Mutations in a minibinder directed at a bHLH protein

The target was a bHLH domain-containing protein from Mesangiospermae.

Target sequence: MSSRRSRSRQQSGTSRITDDQITDLVSKLQQLLPELRNRRSDKVSAAKVLQETCNYIRNLNTEADDLSERLSELLATTDTAQAALIRSLLMQ

Starting minibinder sequence: MLEELLERLLKIIKLMEEFREAVSEVVENPEDEDEFFEKAEEAVDYYYKEVRKRIRKRFLESEE

Structure prediction before any mutation:
Amino acid sequence: MSSRRSRSRQQSGTSRITDDQITDLVSKLQQLLPELRNRRSDKVSAAKVLQETCNYIRNLNTEADDLSERLSELLATTDTAQAALIRSLLMQ
Amino acid sequence: MLEELLERLLKIIKLMEEFREAVSEVVENPEDEDEFFEKAEEAVDYYYKEVRKRIRKRFLESEE
């Protein structure tokens, strides 16, 4: 019984829906990546887009850490009202 | 120099939010064949949360 029922139903569209969502995600990520956004989408693999996304995000994290440290040091010598405003903007 | 650092940092936060939003739009379907989706979601969500956590720790005044 089980093999007969599952043989037909298993293939009703699940693979294709997953592939379409991956394609849509890859396209959106490619547009956000400076190195890849001007390339033709049919010439860039999903694996390449994934690798570049992870690399870019890691680089952004490193830069954000450096910037936040440097900004924190500058705030120590900044006018109290201005420093409070800047903290408020960052805490949102 | 202060304004430049602030503007760049806010821009980075915005970019990471855009990556996170793009990944979150692929929410409703199964991913049993998809290490790709899991890796992208994991990386983007992890680093966004790390940036936000570090900023809150560094700039929050409510201790003391």
């Amino acid at each position: 019984m089980s093999s007969r029922r599952s043989r037909s139903r298993q293939q009703s569209g699940t693979s294709r829906i997953t592939d379409d969502q991956i394609t849509d995600l890859v396209s959106k990520l490619q547009q956000l990546l400076p190195e890849l956004r001007n390339r033709r989408s049919d010439k860039v693999s999903a694996a390449k887009v994934l690798q570049e996304t992870c690399n870019y995000i890691r680089n952004l994290n490193t830069e954000a850490d450096d910037l936040s440290e440097r900004l924190s040091e500058l705030l120590a010598t900044t006018d109290t009202a201005q420093a409070a405003l800047i903290r408020s903007l960052l805490m949102q | 120099m202060l304004e430049e650092l602030l503007e760049r940092l806010l821009k980075i936060i915005k970019l990471m939010e855009e990556f996170r939003e793009a990944v979150s739009e692929v929410v409703e379907n199964p991913e049993d064949e998809d290490e790709f989706f899991e890796k992208a979601e994991e990386a983007v969500d992890y680093y966004y949360k790390e940036v936000r956590k570090r900023i809150r720790k560094r700039f929050l005044e409510s201790e003391e």

Nothing here rests on measurement: every structure and every effect on binding was predicted.

With p.Ala22Leu, p.Glu50Gln and p.Glu64Asn, the binder was expected to bind more tightly than the starting design. In its first helix, Leu22 kept alanine's contact with target Lys28 and also reached Leu29, although binder Glu25 lost its salt bridge to that lysine. Binder position 50 still only grazed the target, and position 64 stayed free. Added hydrophobic burial was a plausible cause, but no mutation was tested alone. This mutant became the template, the design on which further mutations were made.

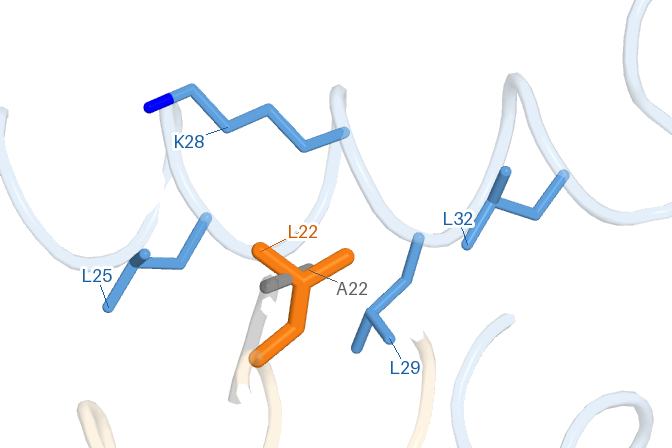
The p.Ala22Leu site, with the old side chain in gray, the new one in orange, and target Leu25, Lys28, Leu29 and Leu32 in blue. Each close-up shows one of several predicted models, with close polar atoms joined by dashes; some don't hold up in repeat predictions, and the text doesn't count them.

The predicted binding outcome for p.Tyr47Asn, compared with the template, was a gain. On the binder's second helix, asparagine preserved tyrosine's contacts with target Ile57, Arg58 and Asn61 and added a hydrogen bond to Asn61. A compact polar group apparently suited this partly polar site. The mutation was carried forward.

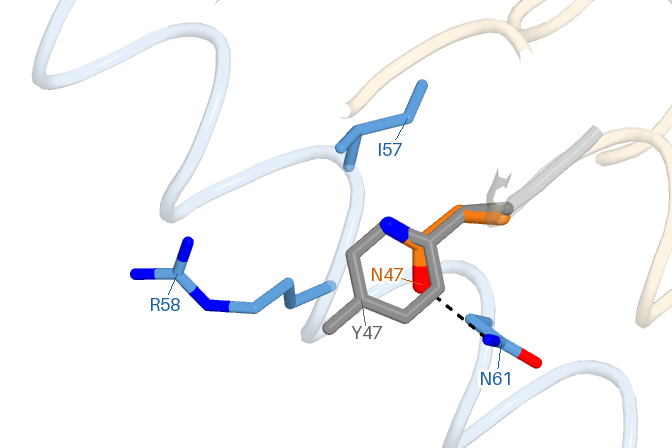
Mutation p.Tyr47Asn beside target Ile57, Arg58 and Asn61.

For p.Met16Gln, the prediction was binding greatly weakened relative to the template. Methionine, in the first helix, had rested against target Ile57 and Leu60. Glutamine lost Ile57 and formed a hydrogen bond to target Asn61, probably too little compensation for placing an amide in a hydrophobic patch.

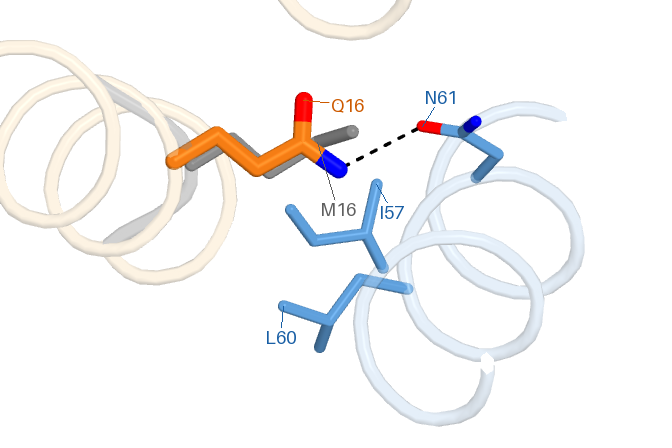
Mutation p.Met16Gln with target Ile57, Leu60 and Asn61.

Against the template, p.Met16Tyr was predicted to lose heavily on binding. Tyrosine kept both of methionine's partners and added hydrogen bonds to the target backbone, so local contacts did not explain the result. Binder Leu6, Leu9 and Ala43 lost some packing, suggesting that the rigid ring disturbed the wider fit.

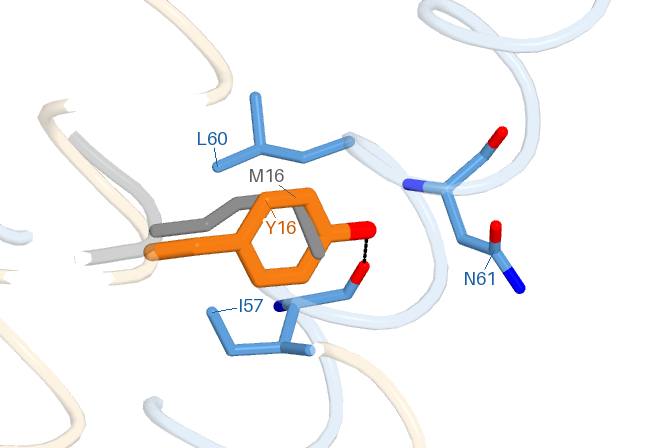
Mutation p.Met16Tyr with target Ile57, Leu60 and Asn61.

What p.Leu2Gly, p.Leu6Met and p.Glu28Lys did together was sharply reduce predicted binding. At the start of the first helix, glycine gave up leucine's packing against target Leu71, Leu74 and Ile86, while Met6 kept target Ile86 but lost Leu71 and Leu90. Binder Lys28 had no stable partner. The loss of hydrophobic cover seemed the likeliest cause.

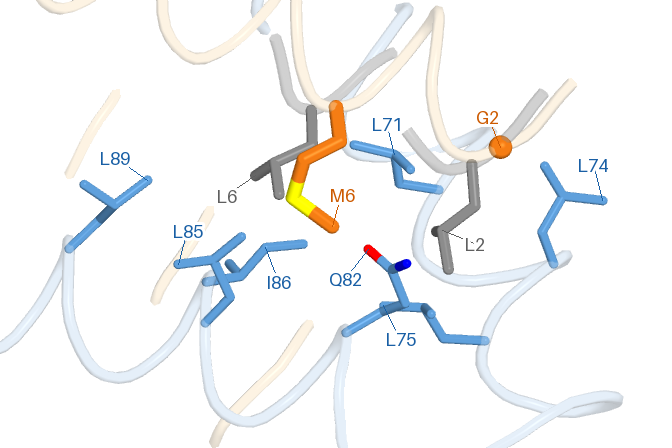
Mutations p.Leu2Gly and p.Leu6Met near target Leu71, Leu74 and Ile86.

Following p.Leu2Gln, p.Val27Asn and p.Phe59Asp, the modelled complex showed severely impaired binding. Binder Val27 had made no lasting contact, but Leu2 had covered a nonpolar patch, and Phe59, in the second helix, had nestled among target Leu71, Leu75, Leu90 and their neighbors. Polar replacements presumably suited these sites poorly, although the mutant could not be placed reliably on the target.

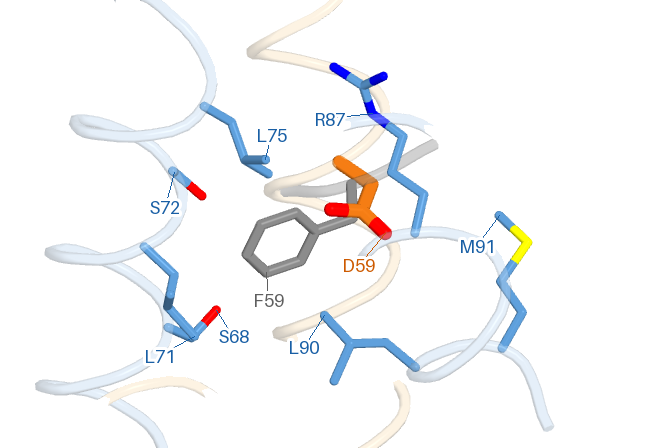
Mutation p.Phe59Asp with target Leu71, Leu75, Arg87 and Leu90.

With p.Leu5Met, the binder was expected to bind about as tightly as the template. Methionine retained this first-helix position's contacts with target Leu67, Arg70 and Leu71 and extended to Leu74. The longer reach brought no evident benefit, and leucine was kept.

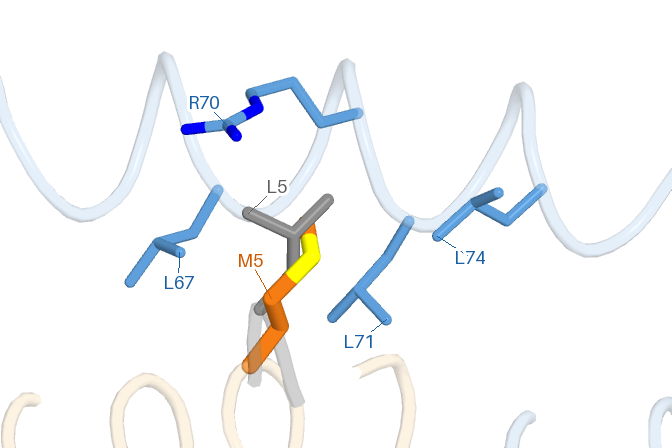
Mutation p.Leu5Met beside target Leu67, Arg70, Leu71 and Leu74.

The computed outcome for p.Met1Ser, set against the template, was a wash. Methionine at the binder's amino terminus had no steady partner, and serine merely brushed target Leu74, so little seemed to be at stake.

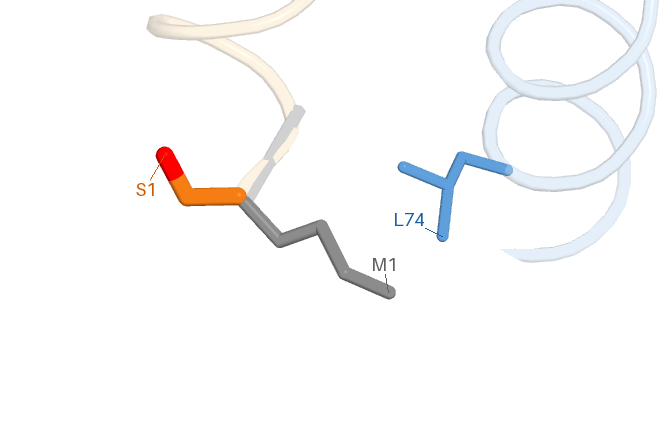
Mutation p.Met1Ser near target Leu74.

For p.Leu9Phe with p.Arg58Asp, predicted binding was far weaker than the template's. Binder Leu9 had fitted among target Ala64, Leu67, Ser68, Leu71 and Leu90, while binder Arg58 had formed a salt bridge with target Asp65. Crowding by the ring or repulsion between aspartates could have been responsible, but no dependable model of the complex emerged.

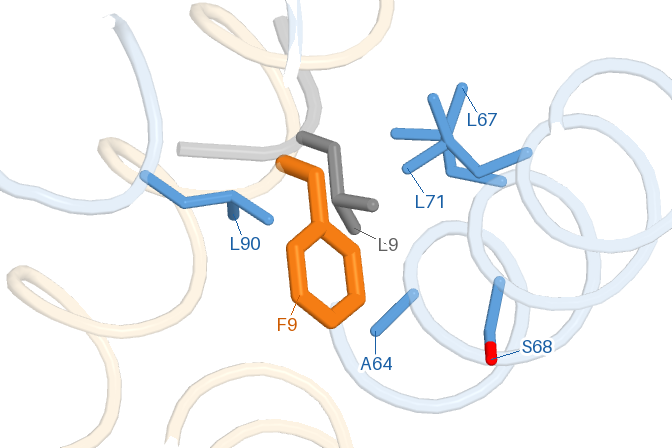
Mutation p.Leu9Phe among target Ala64, Leu67, Ser68, Leu71 and Leu90.

Against the template, p.Ile13Thr lost by a wide margin in predicted binding. This first-helix isoleucine had only skimmed target Leu90, and the mutant's placement was uncertain, so contacts did not explain the loss. Threonine, more polar and poorly suited to helices, may have unsettled the binder itself.

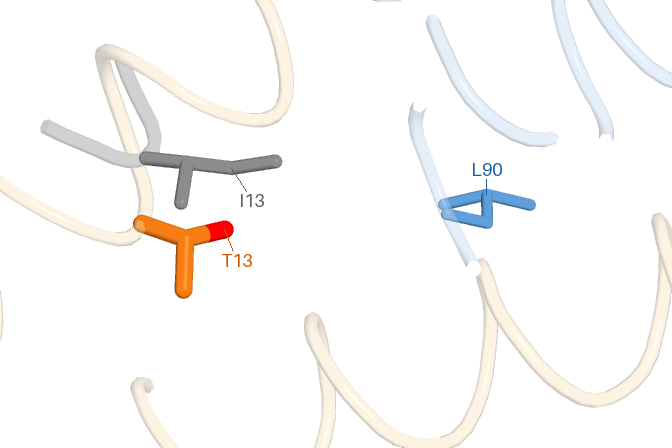
Mutation p.Ile13Thr near target Leu90.

What p.Glu28Lys did on its own was leave predicted binding essentially as it was. Glutamate, late in the first helix, had lightly touched target Thr14 and Ser15, and lysine found no partner. This pointed to the mutations at binder positions 2 and 6 as the source of the loss when all three were combined.

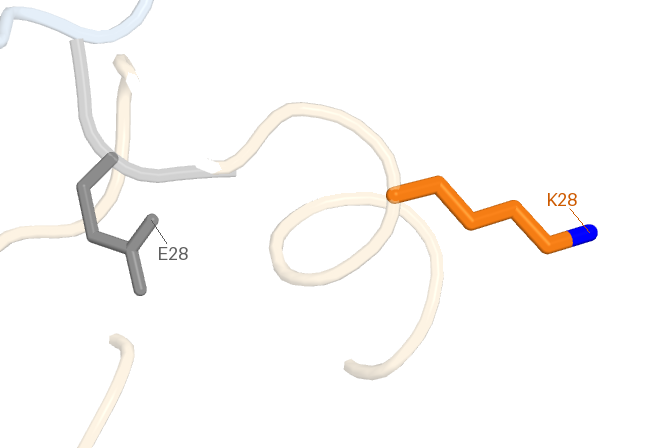
Mutation p.Glu28Lys, with the old binder laid onto the new pose and no target residue close enough to draw.

Following p.Leu2Met, p.Asp34Glu and p.Asn47His, the modelled complex showed roughly unchanged binding. Binder Met2 kept leucine's partners and added target Thr78, His47 preserved the hydrogen bond to target Asn61, and loop position 34 remained unengaged. The replacements appeared to conserve the relevant chemistry, and the template stood.

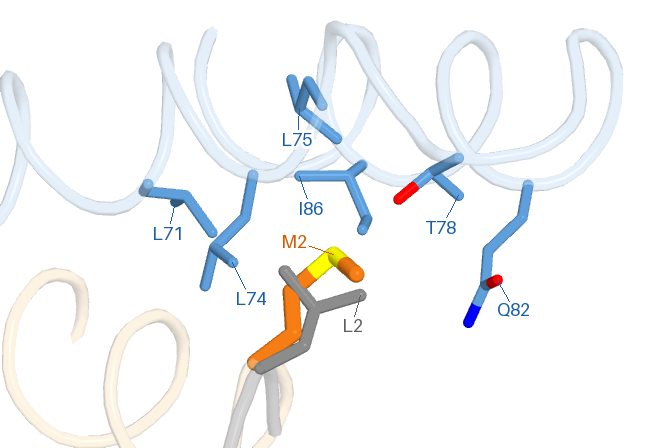
Mutation p.Leu2Met with target Leu71, Leu74, Thr78 and Ile86.

With p.Val26Tyr and p.Pro30Ser, the binder was expected to bind more tightly than the template. Near the end of the first helix, valine had contacted only target Leu25. Tyrosine lay across target Gln21, Asp24, Leu25 and Lys28, hydrogen bonding to Asp24 and Lys28. In the binder's loop, Ser30 made only glancing contact, but Asp32 gained a hydrogen bond to target Thr18. Both the hydroxyl-bearing ring and a freer loop may have helped. This mutant became the template.

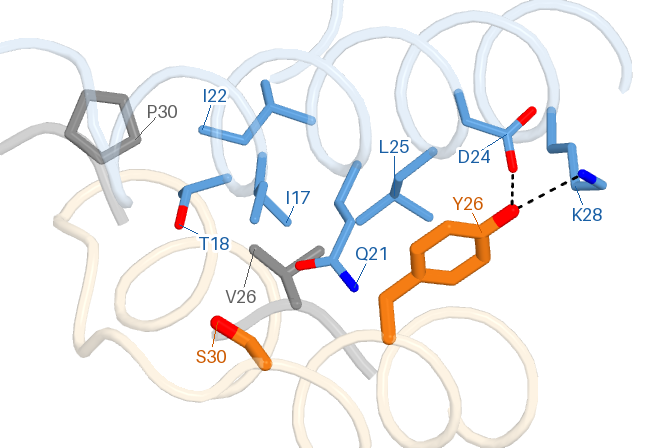
Mutations p.Val26Tyr and p.Pro30Ser with target Thr18, Gln21, Asp24, Leu25 and Lys28.

The predicted outcome for p.Leu2Ala, p.Phe36Glu and p.Val51Ala, relative to the new template, was a loss. In the second helix, Phe36 had covered target Ile22, Leu25, Val26, Ala46 and Leu50, whereas glutamate met only target Ala47. Both alanines largely fell short of their predecessors' partners. Each mutation removed nonpolar surface, so any could have contributed.

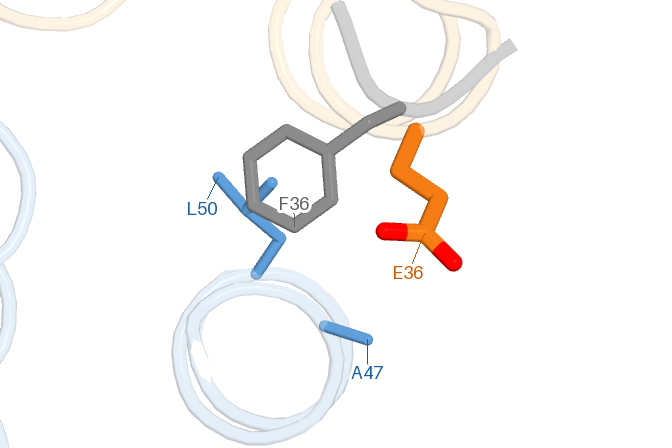
Mutation p.Phe36Glu near target Ala47 and Leu50, with the old binder laid onto the new pose.

For p.Leu15Ile, the prediction was binding about level with the template's. The first-helix isoleucine kept target Leu60 but lost Tyr56, which suggested that the latter contact was dispensable.

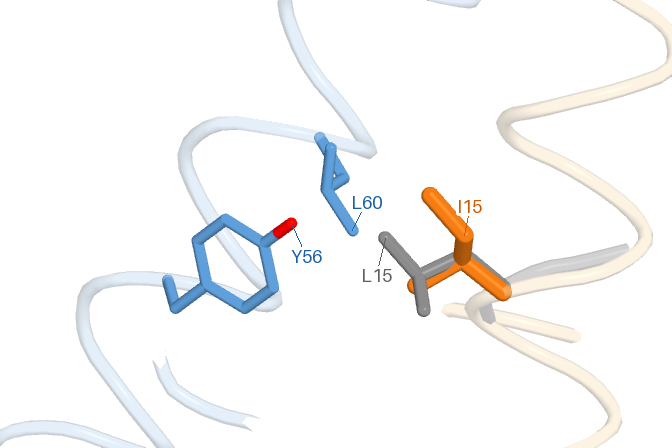
Mutation p.Leu15Ile beside target Tyr56 and Leu60.

Against the template, p.Leu10Lys was predicted to lose on binding. This first-helix leucine had leaned on target Leu90, while lysine scarcely reached it or the adjacent Leu89. A charged group was probably a poor match for these leucines.

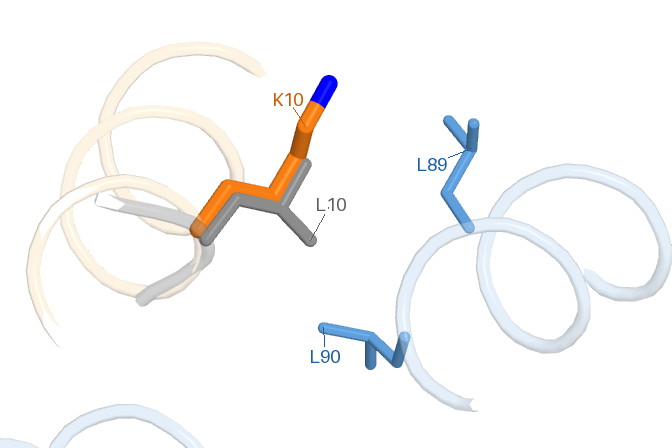
Mutation p.Leu10Lys near target Leu89 and Leu90.

The net effect of p.Leu5Trp, p.Ile12Val and p.Leu60Ser was to leave computed binding much as it was. Binder Trp5 added contacts with target Leu67 and Leu74, Val12 kept target Leu60, Glu63 and Ala64, and binder position 60 stayed marginal. Position 5 apparently had room for a large ring, though opposing effects may have cancelled.

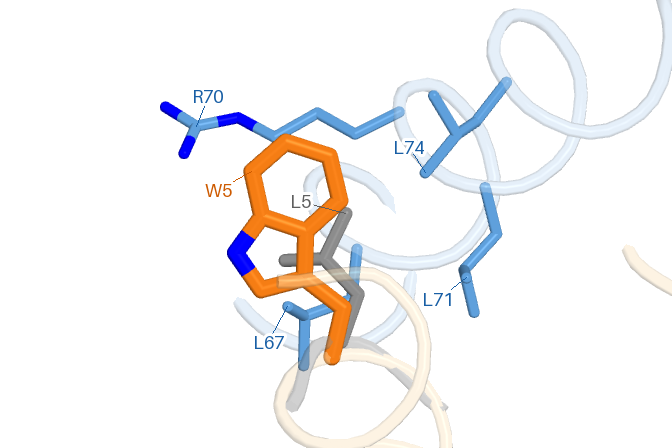
Mutation p.Leu5Trp with target Leu67, Arg70, Leu71 and Leu74.

Following p.Leu2Gln, p.Phe19Met and p.Ile55His, the modelled complex showed impaired binding. In the binder's first helix, Gln2 traded hydrophobic packing for a hydrogen bond to target Thr78, and Met19 lost phenylalanine's reach to target Leu32 and Leu33. In the second, His55 lost contact with target Leu90. Thinner nonpolar packing was the probable cause, but the individual effects could not be separated.

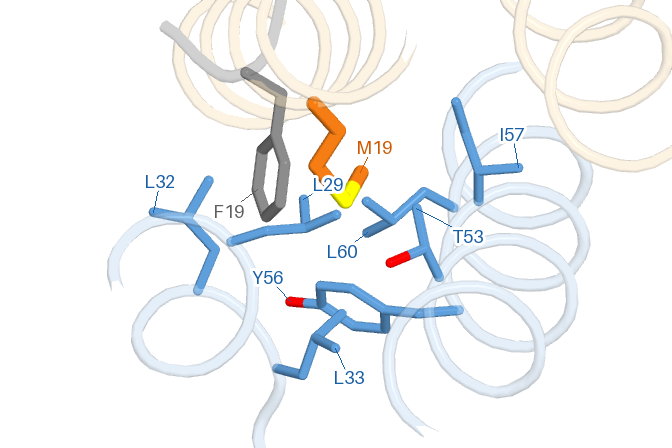
Mutation p.Phe19Met among target Leu29, Leu32, Leu33, Thr53, Tyr56 and Ile57.

With p.Glu3Arg and p.Leu5Met, the binder was expected to bind about as tightly as the template. Binder position 3 did not engage the target with either charge, and Met5 added contacts with target Leu67 and Leu74 without evident advantage.

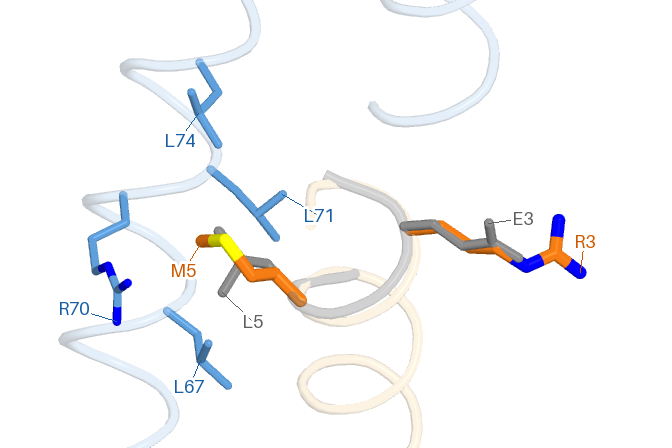
Mutations p.Glu3Arg and p.Leu5Met with target Leu67, Arg70, Leu71 and Leu74.

The best design overall carried p.Ala22Leu, p.Val26Tyr, p.Pro30Ser, p.Tyr47Asn, p.Glu50Gln and p.Glu64Asn. It was predicted to bind far better than the starting design, and its interface was modelled with confidence.

Final sequence: MLEELLERLLKIIKLMEEFRELVSEYVENSEDEDEFFEKAEEAVDYNYKQVRKRIRKRFLESEN

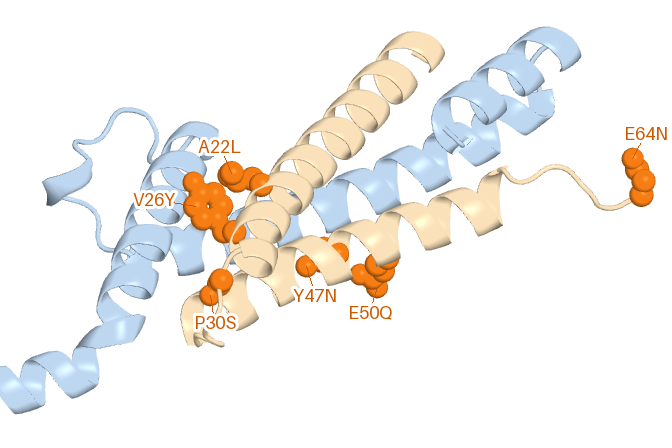
The final complex, with the target in pale blue, the binder in pale orange and side chains that differ from the start as orange spheres.

Taken together, the predictions favored a binder that covered the target's leucine-rich helices with well-fitted nonpolar side chains. Binder Leu2, Leu6, Leu9, Leu10, Ile55 and Phe59 covered the region around target Leu71 and Leu90. Binder Met16 and Phe19 met the region around target Ile57, and binder Leu22 and Phe36 that around target Leu25. Single mutations supported keeping the binder's flexible Met16, its Leu10 and, despite little target contact, its Ile13. Evidence for the others came from contacts and combined mutations.

Polar groups were favored where they added hydrogen bonds without sacrificing packing: asparagine or histidine at binder position 47, facing target Asn61, and tyrosine at 26, tested with Ser30, facing target Asp24 and Lys28. Binder Arg54 and Arg58 complemented target Asp65, while binder positions 1, 3, 5 and 28 tolerated the replacements tried. The predictions argued against shrinking the main hydrophobic side chains, making them polar or charged, or putting a bulky ring at position 16, and less certainly against a ring at 9 or an acid at 58.